The starting design was a 63-residue minibinder against an acyltransferase from Gammaproteobacteria.

Target sequence: MLLFFLNMIFSILTGNVNKFFIRHYTSVIRNHEGLSGSIDNKVFIRSLFSSPGLYINASNGIKVGKNLLIGPNVSIISSSHDISKGYPAKANVGSIIIGNDCWLGDGVKILPEVIIGDNTVVAAGSIVNKSFPKGGCILAGVPAKIVKYMDNK

Starting binder sequence: MEEEVEKFFDKVEKKYEGKIMMAAYMKNHKIVVLMLEDGTHKPLDANKKSFDEIYEMIEEFFQ

Predicted structure:
Amino acid sequence: MLLFFLNMIFSILTGNVNKFFIRHYTSVIRNHEGLSGSIDNKVFIRSLFSSPGLYINASNGIKVGKNLLIGPNVSIISSSHDISKGYPAKANVGSIIIGNDCWLGDGVKILPEVIIGDNTVVAAGSIVNKSFPKGGCILAGVPAKIVKYMDNK
Amino acid sequence: MEEEVEKFFDKVEKKYEGKIMMAAYMKNHKIVVLMLEDGTHKPLDANKKSFDEIYEMIEEFFQ
């Protein structure tokens, strides 16, 4: 498999060279320096290496926890784009925070300022436009809603 | 219990090198996720399953 070679060449050509990860050659990462947290974690690194079609814009910061599993075609959008309003200017402005042990399914979109708590599964195709900071749940839908709590029976 | 989980995943990843990129365990949801070589994810329901049963499920998937 020449995947490593393709990923390396495209990382160099696009200026996405860093010491932690090599992204899939079809993926786009903007402002990778805005990625923080457990970015040296094996699961995160392998997700970025293997999952095609990612769009990750870390302009306003993206903090990831340990063991974040990212499926193909996922977008994580921490953009300063002018959608006018709604973000506090001073503390953690526009940051996306994804907790430990989360799984983002195929085609999931995480919108700006979203906080997702630990142990959250986001079902394929979901668009997460608000925060679910408690975690421990399965999110699904457009827009995403809690469809199951892990510990609530 | 942690040692058994690590041993299981090492066994799976070694056996299916070139077919899976990694196996991940979503313990709190009782899901094993296979990250396949083509970038797709295959979830396996691990609820009330032993590691031997999960291994059989993986073998059947690749047959």

All structures and shifts in binding described here were computed, and none was measured.

The binder laid three strands across the target. Its M21, M22 and M35 rested on the target helix bearing V43, R46, S47, F49 and S50, while its M26, V33, H41 and P43 gathered around target W103. Binder E13, in the first helix, formed a salt bridge with target R46, and binder loop residues N28 and H29 reached target N119 and M150. Each trial made replacements in the best binder so far, termed the reference, and was compared with it.

## Trial 1: M22V

M22V shortened a first-strand side chain that touched target V43 and R46. Predicted binding was essentially unchanged, and the reference was kept. Valine retained both partners. Elsewhere, binder D10 gained a salt bridge with target K42 and binder N28 lost its hydrogen bond to target N119, changes that may have offset each other.

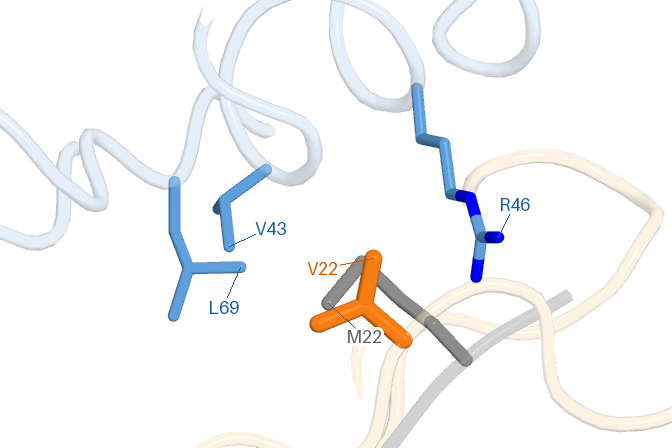
M22V beside target V43, R46 and L69, with the old side chain in gray, the new in orange and target residues in blue. These views use one predicted model apiece and draw its polar contacts as dashes; the description keeps to bonds found in a majority of the models.

## Trial 2: M35L and E37S

Second-strand M35, which lay against target R46 and S47, became leucine, and loop residue E37, which grazed target M1, became serine. Predicted affinity decreased, and the pair was dropped. The variant could not be placed reliably, leaving the cause unresolved.

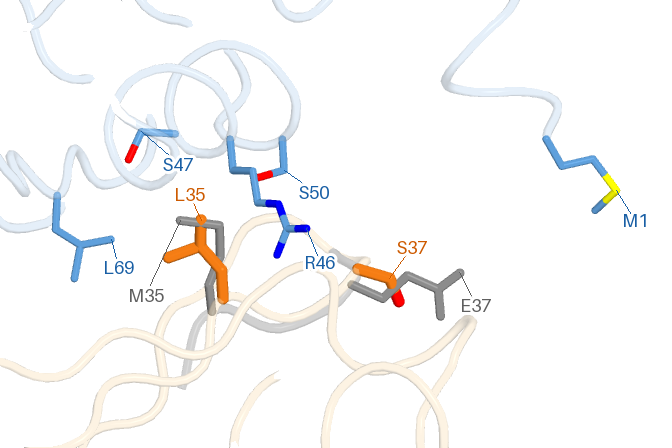
M35L and E37S with target M1, R46, S47, S50 and L69.

## Trial 3: N28K and M35K

Lysine replaced both N28, which contacted target N119 and M150, and M35, which met target R46 and S47. This variant was predicted to bind far more tightly and became the reference. K28 extended to hydrogen-bond with target N152, while K35 hydrogen-bonded to target S51 and the backbone of I70. Long, amine-tipped side chains plausibly suited these polar sites, although the trial did not separate their contributions.

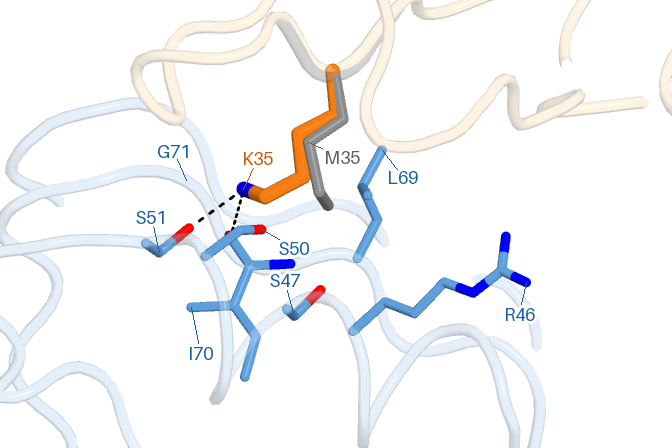
M35K among target R46, S47, S50, S51 and I70.

## Trial 4: H41W and P43M

Both replacements fell in the third strand, where H41 hydrogen-bonded to target W103 and touched L69 and G71, and P43 leaned on the same tryptophan. The pair was predicted to be severely damaging and was discarded. No dependable bound structure emerged, perhaps because the larger side chains crowded this patch.

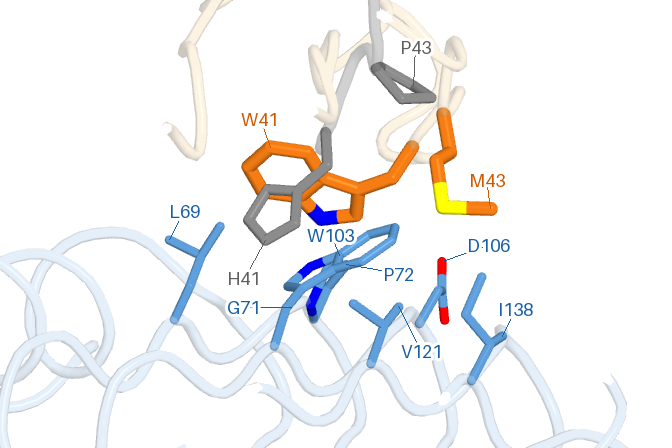
H41W and P43M near target L69, G71, P72 and W103.

## Trial 5: E13P and I31F

Proline replaced E13, the partner of target R46, and phenylalanine replaced second-strand I31, which touched target W103. Predicted binding was greatly reduced, so the reference stood. Neither new residue held a consistent contact with the target. Proline removed a charge and may have distorted the helix, but its effect could not be separated from that of I31F.

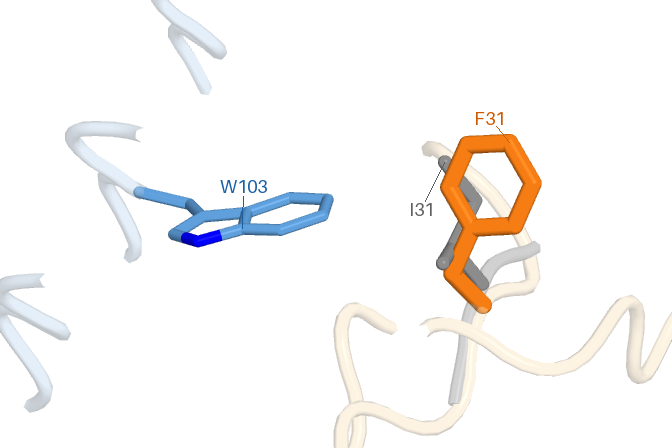
I31F beside target W103.

## Trial 6: H29F

H29F altered a loop residue that touched target V121, C137 and M150 and hydrogen-bonded to the backbone of N119. Predicted affinity increased, and the replacement was carried forward. F29 gave up the hydrogen bond but covered target N119, V121, C137, I138 and M150. This largely nonpolar patch apparently suited a hydrophobic ring better than a polar one.

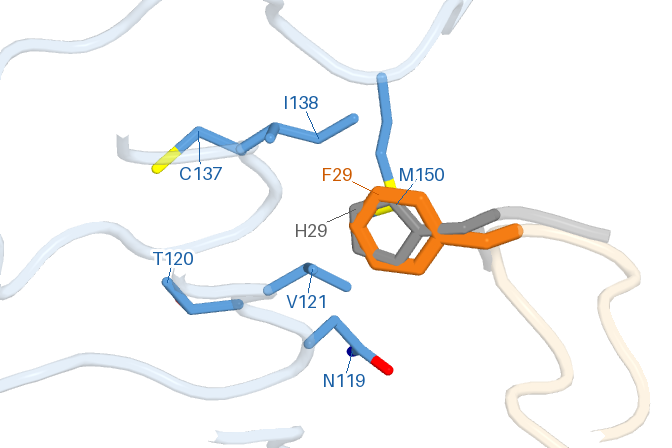
H29F with target N119, V121, C137, I138 and M150.

## Trial 7: M22V

M22, still against target V43 and R46, was again changed to valine, now alongside binder K28, F29 and K35. The replacement was predicted to be advantageous and entered the reference. V22 additionally touched target K42, and backbone hydrogen bonds formed from binder M21 to target R46 and from binder Y25 to target N67. Compact, strand-favoring valine may have let the strand settle closer, though the neutral first trial suggested that this depended on the surrounding sequence.

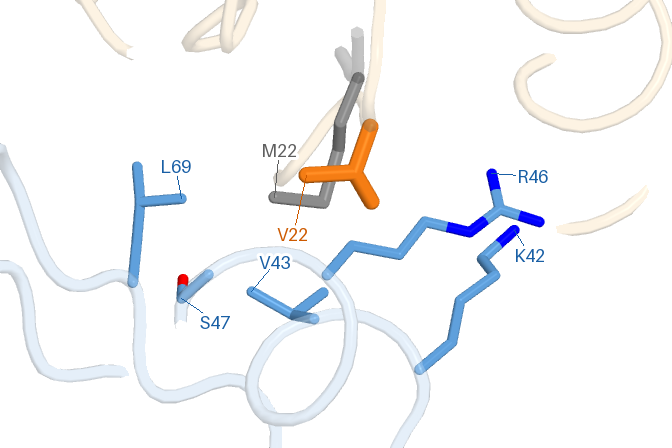
M22V near target K42, V43 and R46.

## Trial 8: E13N

E13N put a shorter, neutral amide in place of the glutamate that now bridged target K42 and R46. Predicted affinity decreased sharply, and glutamate was retained. N13 only brushed target K42, and binder D10 also lost its salt bridge to that lysine. Charge pairing with this basic helix therefore appeared important.

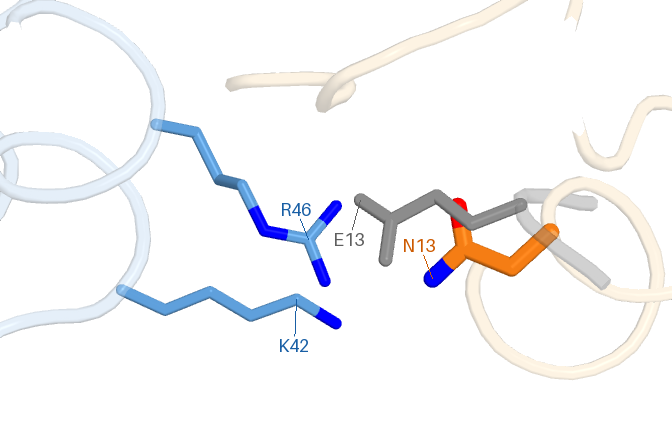
E13N opposite target K42 and R46.

## Trial 9: F29L

Leucine replaced F29, whose ring spanned target N119, V121, C137, I138 and M150. The variant was predicted to bind much more weakly and was set aside. L29 reached only target V121 and M150, suggesting that hydrophobicity was insufficient without the breadth of a ring.

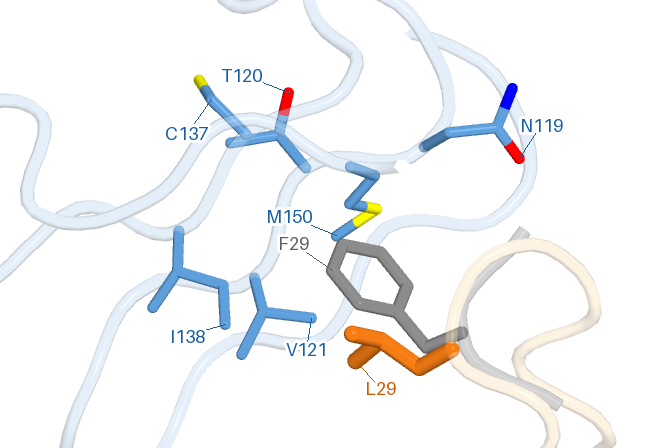
F29L with target N119, V121, C137, I138 and M150.

## Trial 10: A24N and K35R

First-strand A24, next to target V43, became asparagine. Arginine replaced K35, which lay along target S47, S50 and L69 and hydrogen-bonded to S51 and I70. Predicted binding was strongly reduced, and neither replacement was kept. N24 still touched target V43, while R35 kept both hydrogen bonds and added one to target S50 but left S47 and L69. A bulkier charged group, a polar amide beside valine, or both may have disturbed the fit.

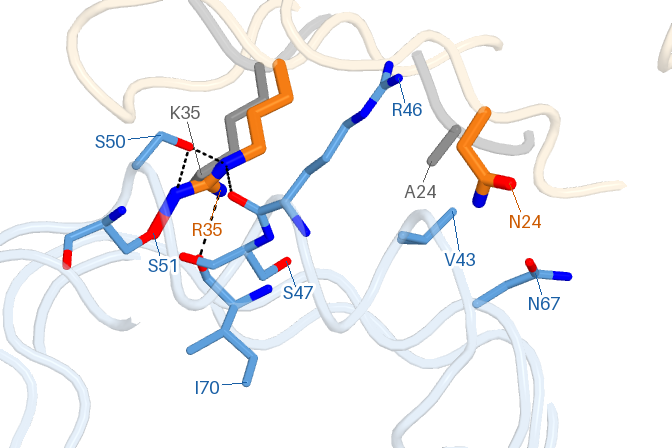
K35R and A24N with target V43, S47, S50, S51, N67 and I70.

## Trial 11: K28N

K28N restored the starting residue where lysine touched target N119 and M150 and hydrogen-bonded to N152. Predicted affinity decreased, so lysine stayed. N28 no longer reached target N152, which implied that the longer side chain made a contribution of its own.

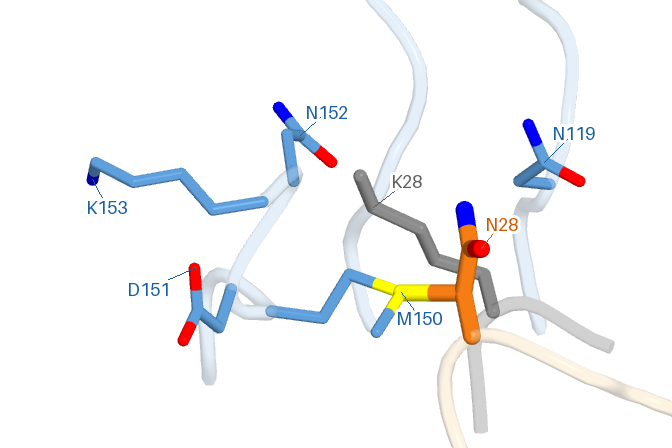
K28N near target N119, M150 and N152.

## Trial 12: F29Y

F29Y added a hydroxyl to the ring lying on target V121, I138, M150 and their neighbors. Weaker binding was predicted, and the reference was unchanged. Y29 kept most of the packing and hydrogen-bonded to the target backbone at N119 and C137. Those bonds may not have repaid the cost of stripping water from the hydroxyl.

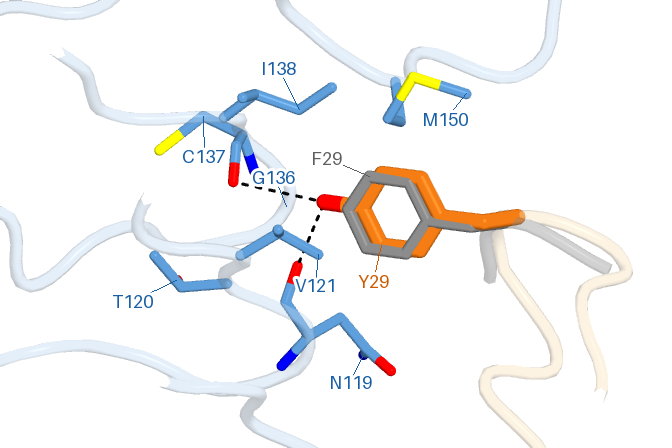
F29Y with target N119, V121, C137, I138 and M150.

## Trial 13: K28Q

Glutamine replaced K28, the hydrogen-bond partner of target N152. This was predicted to be damaging and was not adopted. Q28 touched only target N119, losing M150 and N152. Like asparagine, it probably lacked the reach or charge of lysine.

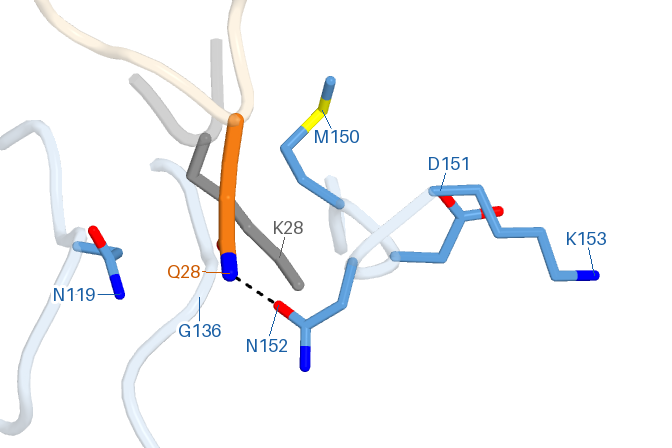
K28Q near target N119, M150 and N152.

## Trial 14: E13L and V22M

Leucine replaced E13, which paired with target K42 and R46, and methionine replaced V22, which touched those residues and V43. Predicted affinity decreased steeply, and both were rejected. The binder's position became uncertain. Loss of the acidic group was a likely contributor, given the result for E13N, and undoing M22V may have added to it.

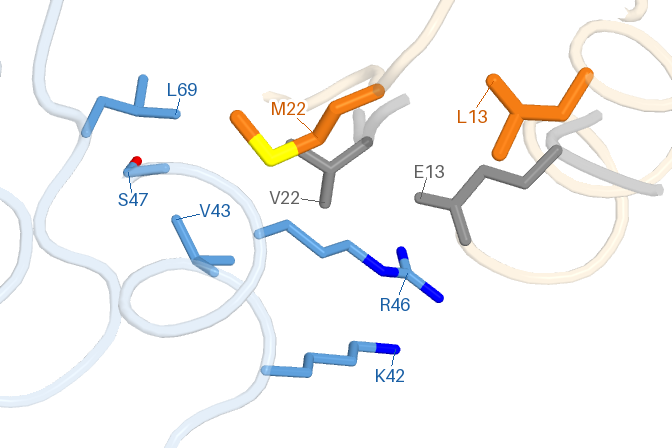
V22M and E13L with target K42, V43 and R46.

## Trial 15: K28Q and F29T

Adjacent loop residues changed together: K28, which reached target N152, and F29, which covered the patch around target V121 and I138. Far weaker binding was predicted, leaving the reference in place. Q28 touched target N119 and M150, and T29 only M150. Small, polar threonine presumably left the patch exposed, compounding the loss of lysine.

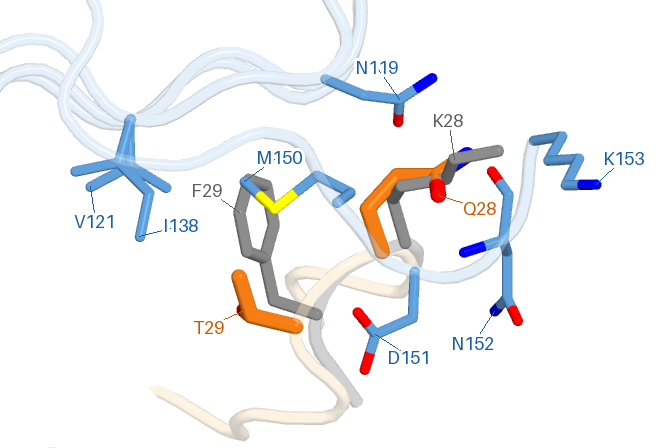
K28Q and F29T with target N119, V121, I138, M150 and N152.

## Trial 16: H41W

H41W alone enlarged the residue that touched target L69 and hydrogen-bonded to W103. Predicted binding was greatly reduced, and histidine was kept. As in trial 4, no reliable binding arrangement was found, so P43M was not needed for that effect. Tryptophan was probably too bulky for this site.

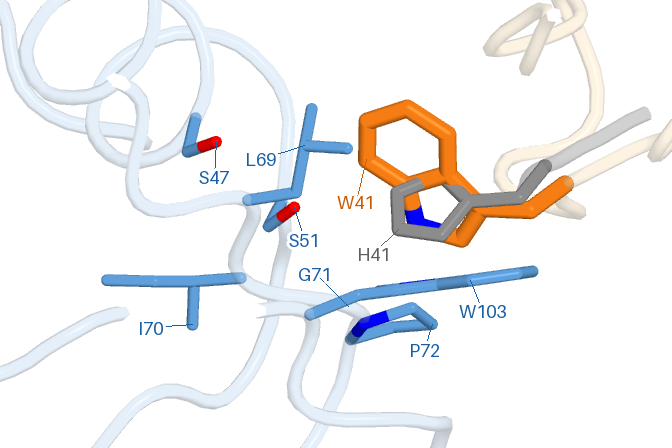
H41W among target L69, I70, G71, P72 and W103.

## Trial 17: M26W and F29I

Tryptophan replaced first-strand M26, which rested on target L69 and W103, and isoleucine replaced F29 on the patch around target V121 and M150. The combination was predicted to be highly damaging and was not retained. W26 kept its partners and hydrogen-bonded to the backbone of target D101, whereas I29 touched only target M150. Losing the ring could explain the result, as with F29L, but the effect of M26W alone remained unknown.

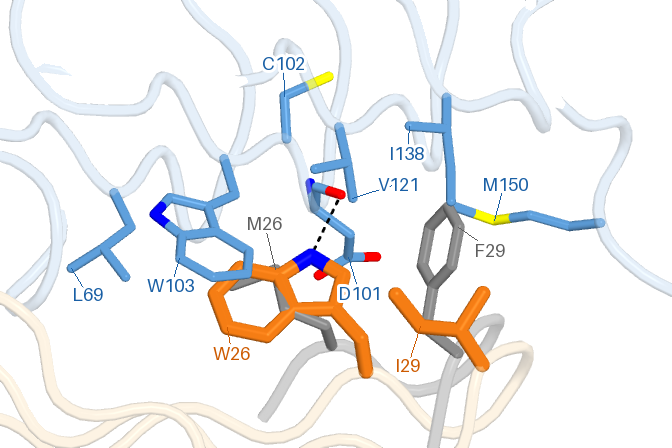
M26W and F29I with target L69, D101, W103, V121 and M150.

## Final design and target preferences

The best design was the reference from trial 7, carrying M22V, N28K, H29F and M35K. It was predicted to bind far more tightly than the start, with a confidently modelled interface.

Final binder sequence: MEEEVEKFFDKVEKKYEGKIMVAAYMKKFKIVVLKLEDGTHKPLDANKKSFDEIYEMIEEFFQ

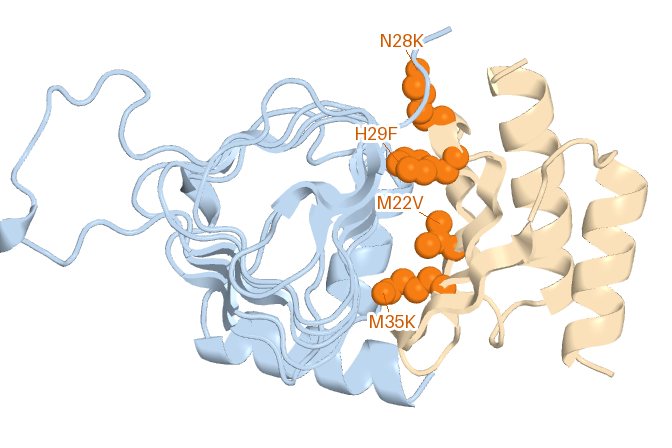
The final complex, with the target in pale blue, the binder in pale orange and side chains that differ from the start as orange spheres.

The predictions favored an acidic residue at binder position 13, joined by D10, facing target K42 and R46, with a compact valine at binder position 22 on the same target helix. In the binder loop they favored lysine at 28, reaching target N152, and phenylalanine at 29, covering the nonpolar patch around target V121, I138 and M150. Binder H41 hydrogen-bonded to target W103, around which binder M26, V33 and P43 also packed. Lysine at binder position 35 suited target S51 and the I70 backbone, although it was never varied alone. The predictions argued against removing the charge at binder position 13, using shorter amides at 28, placing polar rings or nonaromatic side chains at 29, and introducing tryptophan at 41.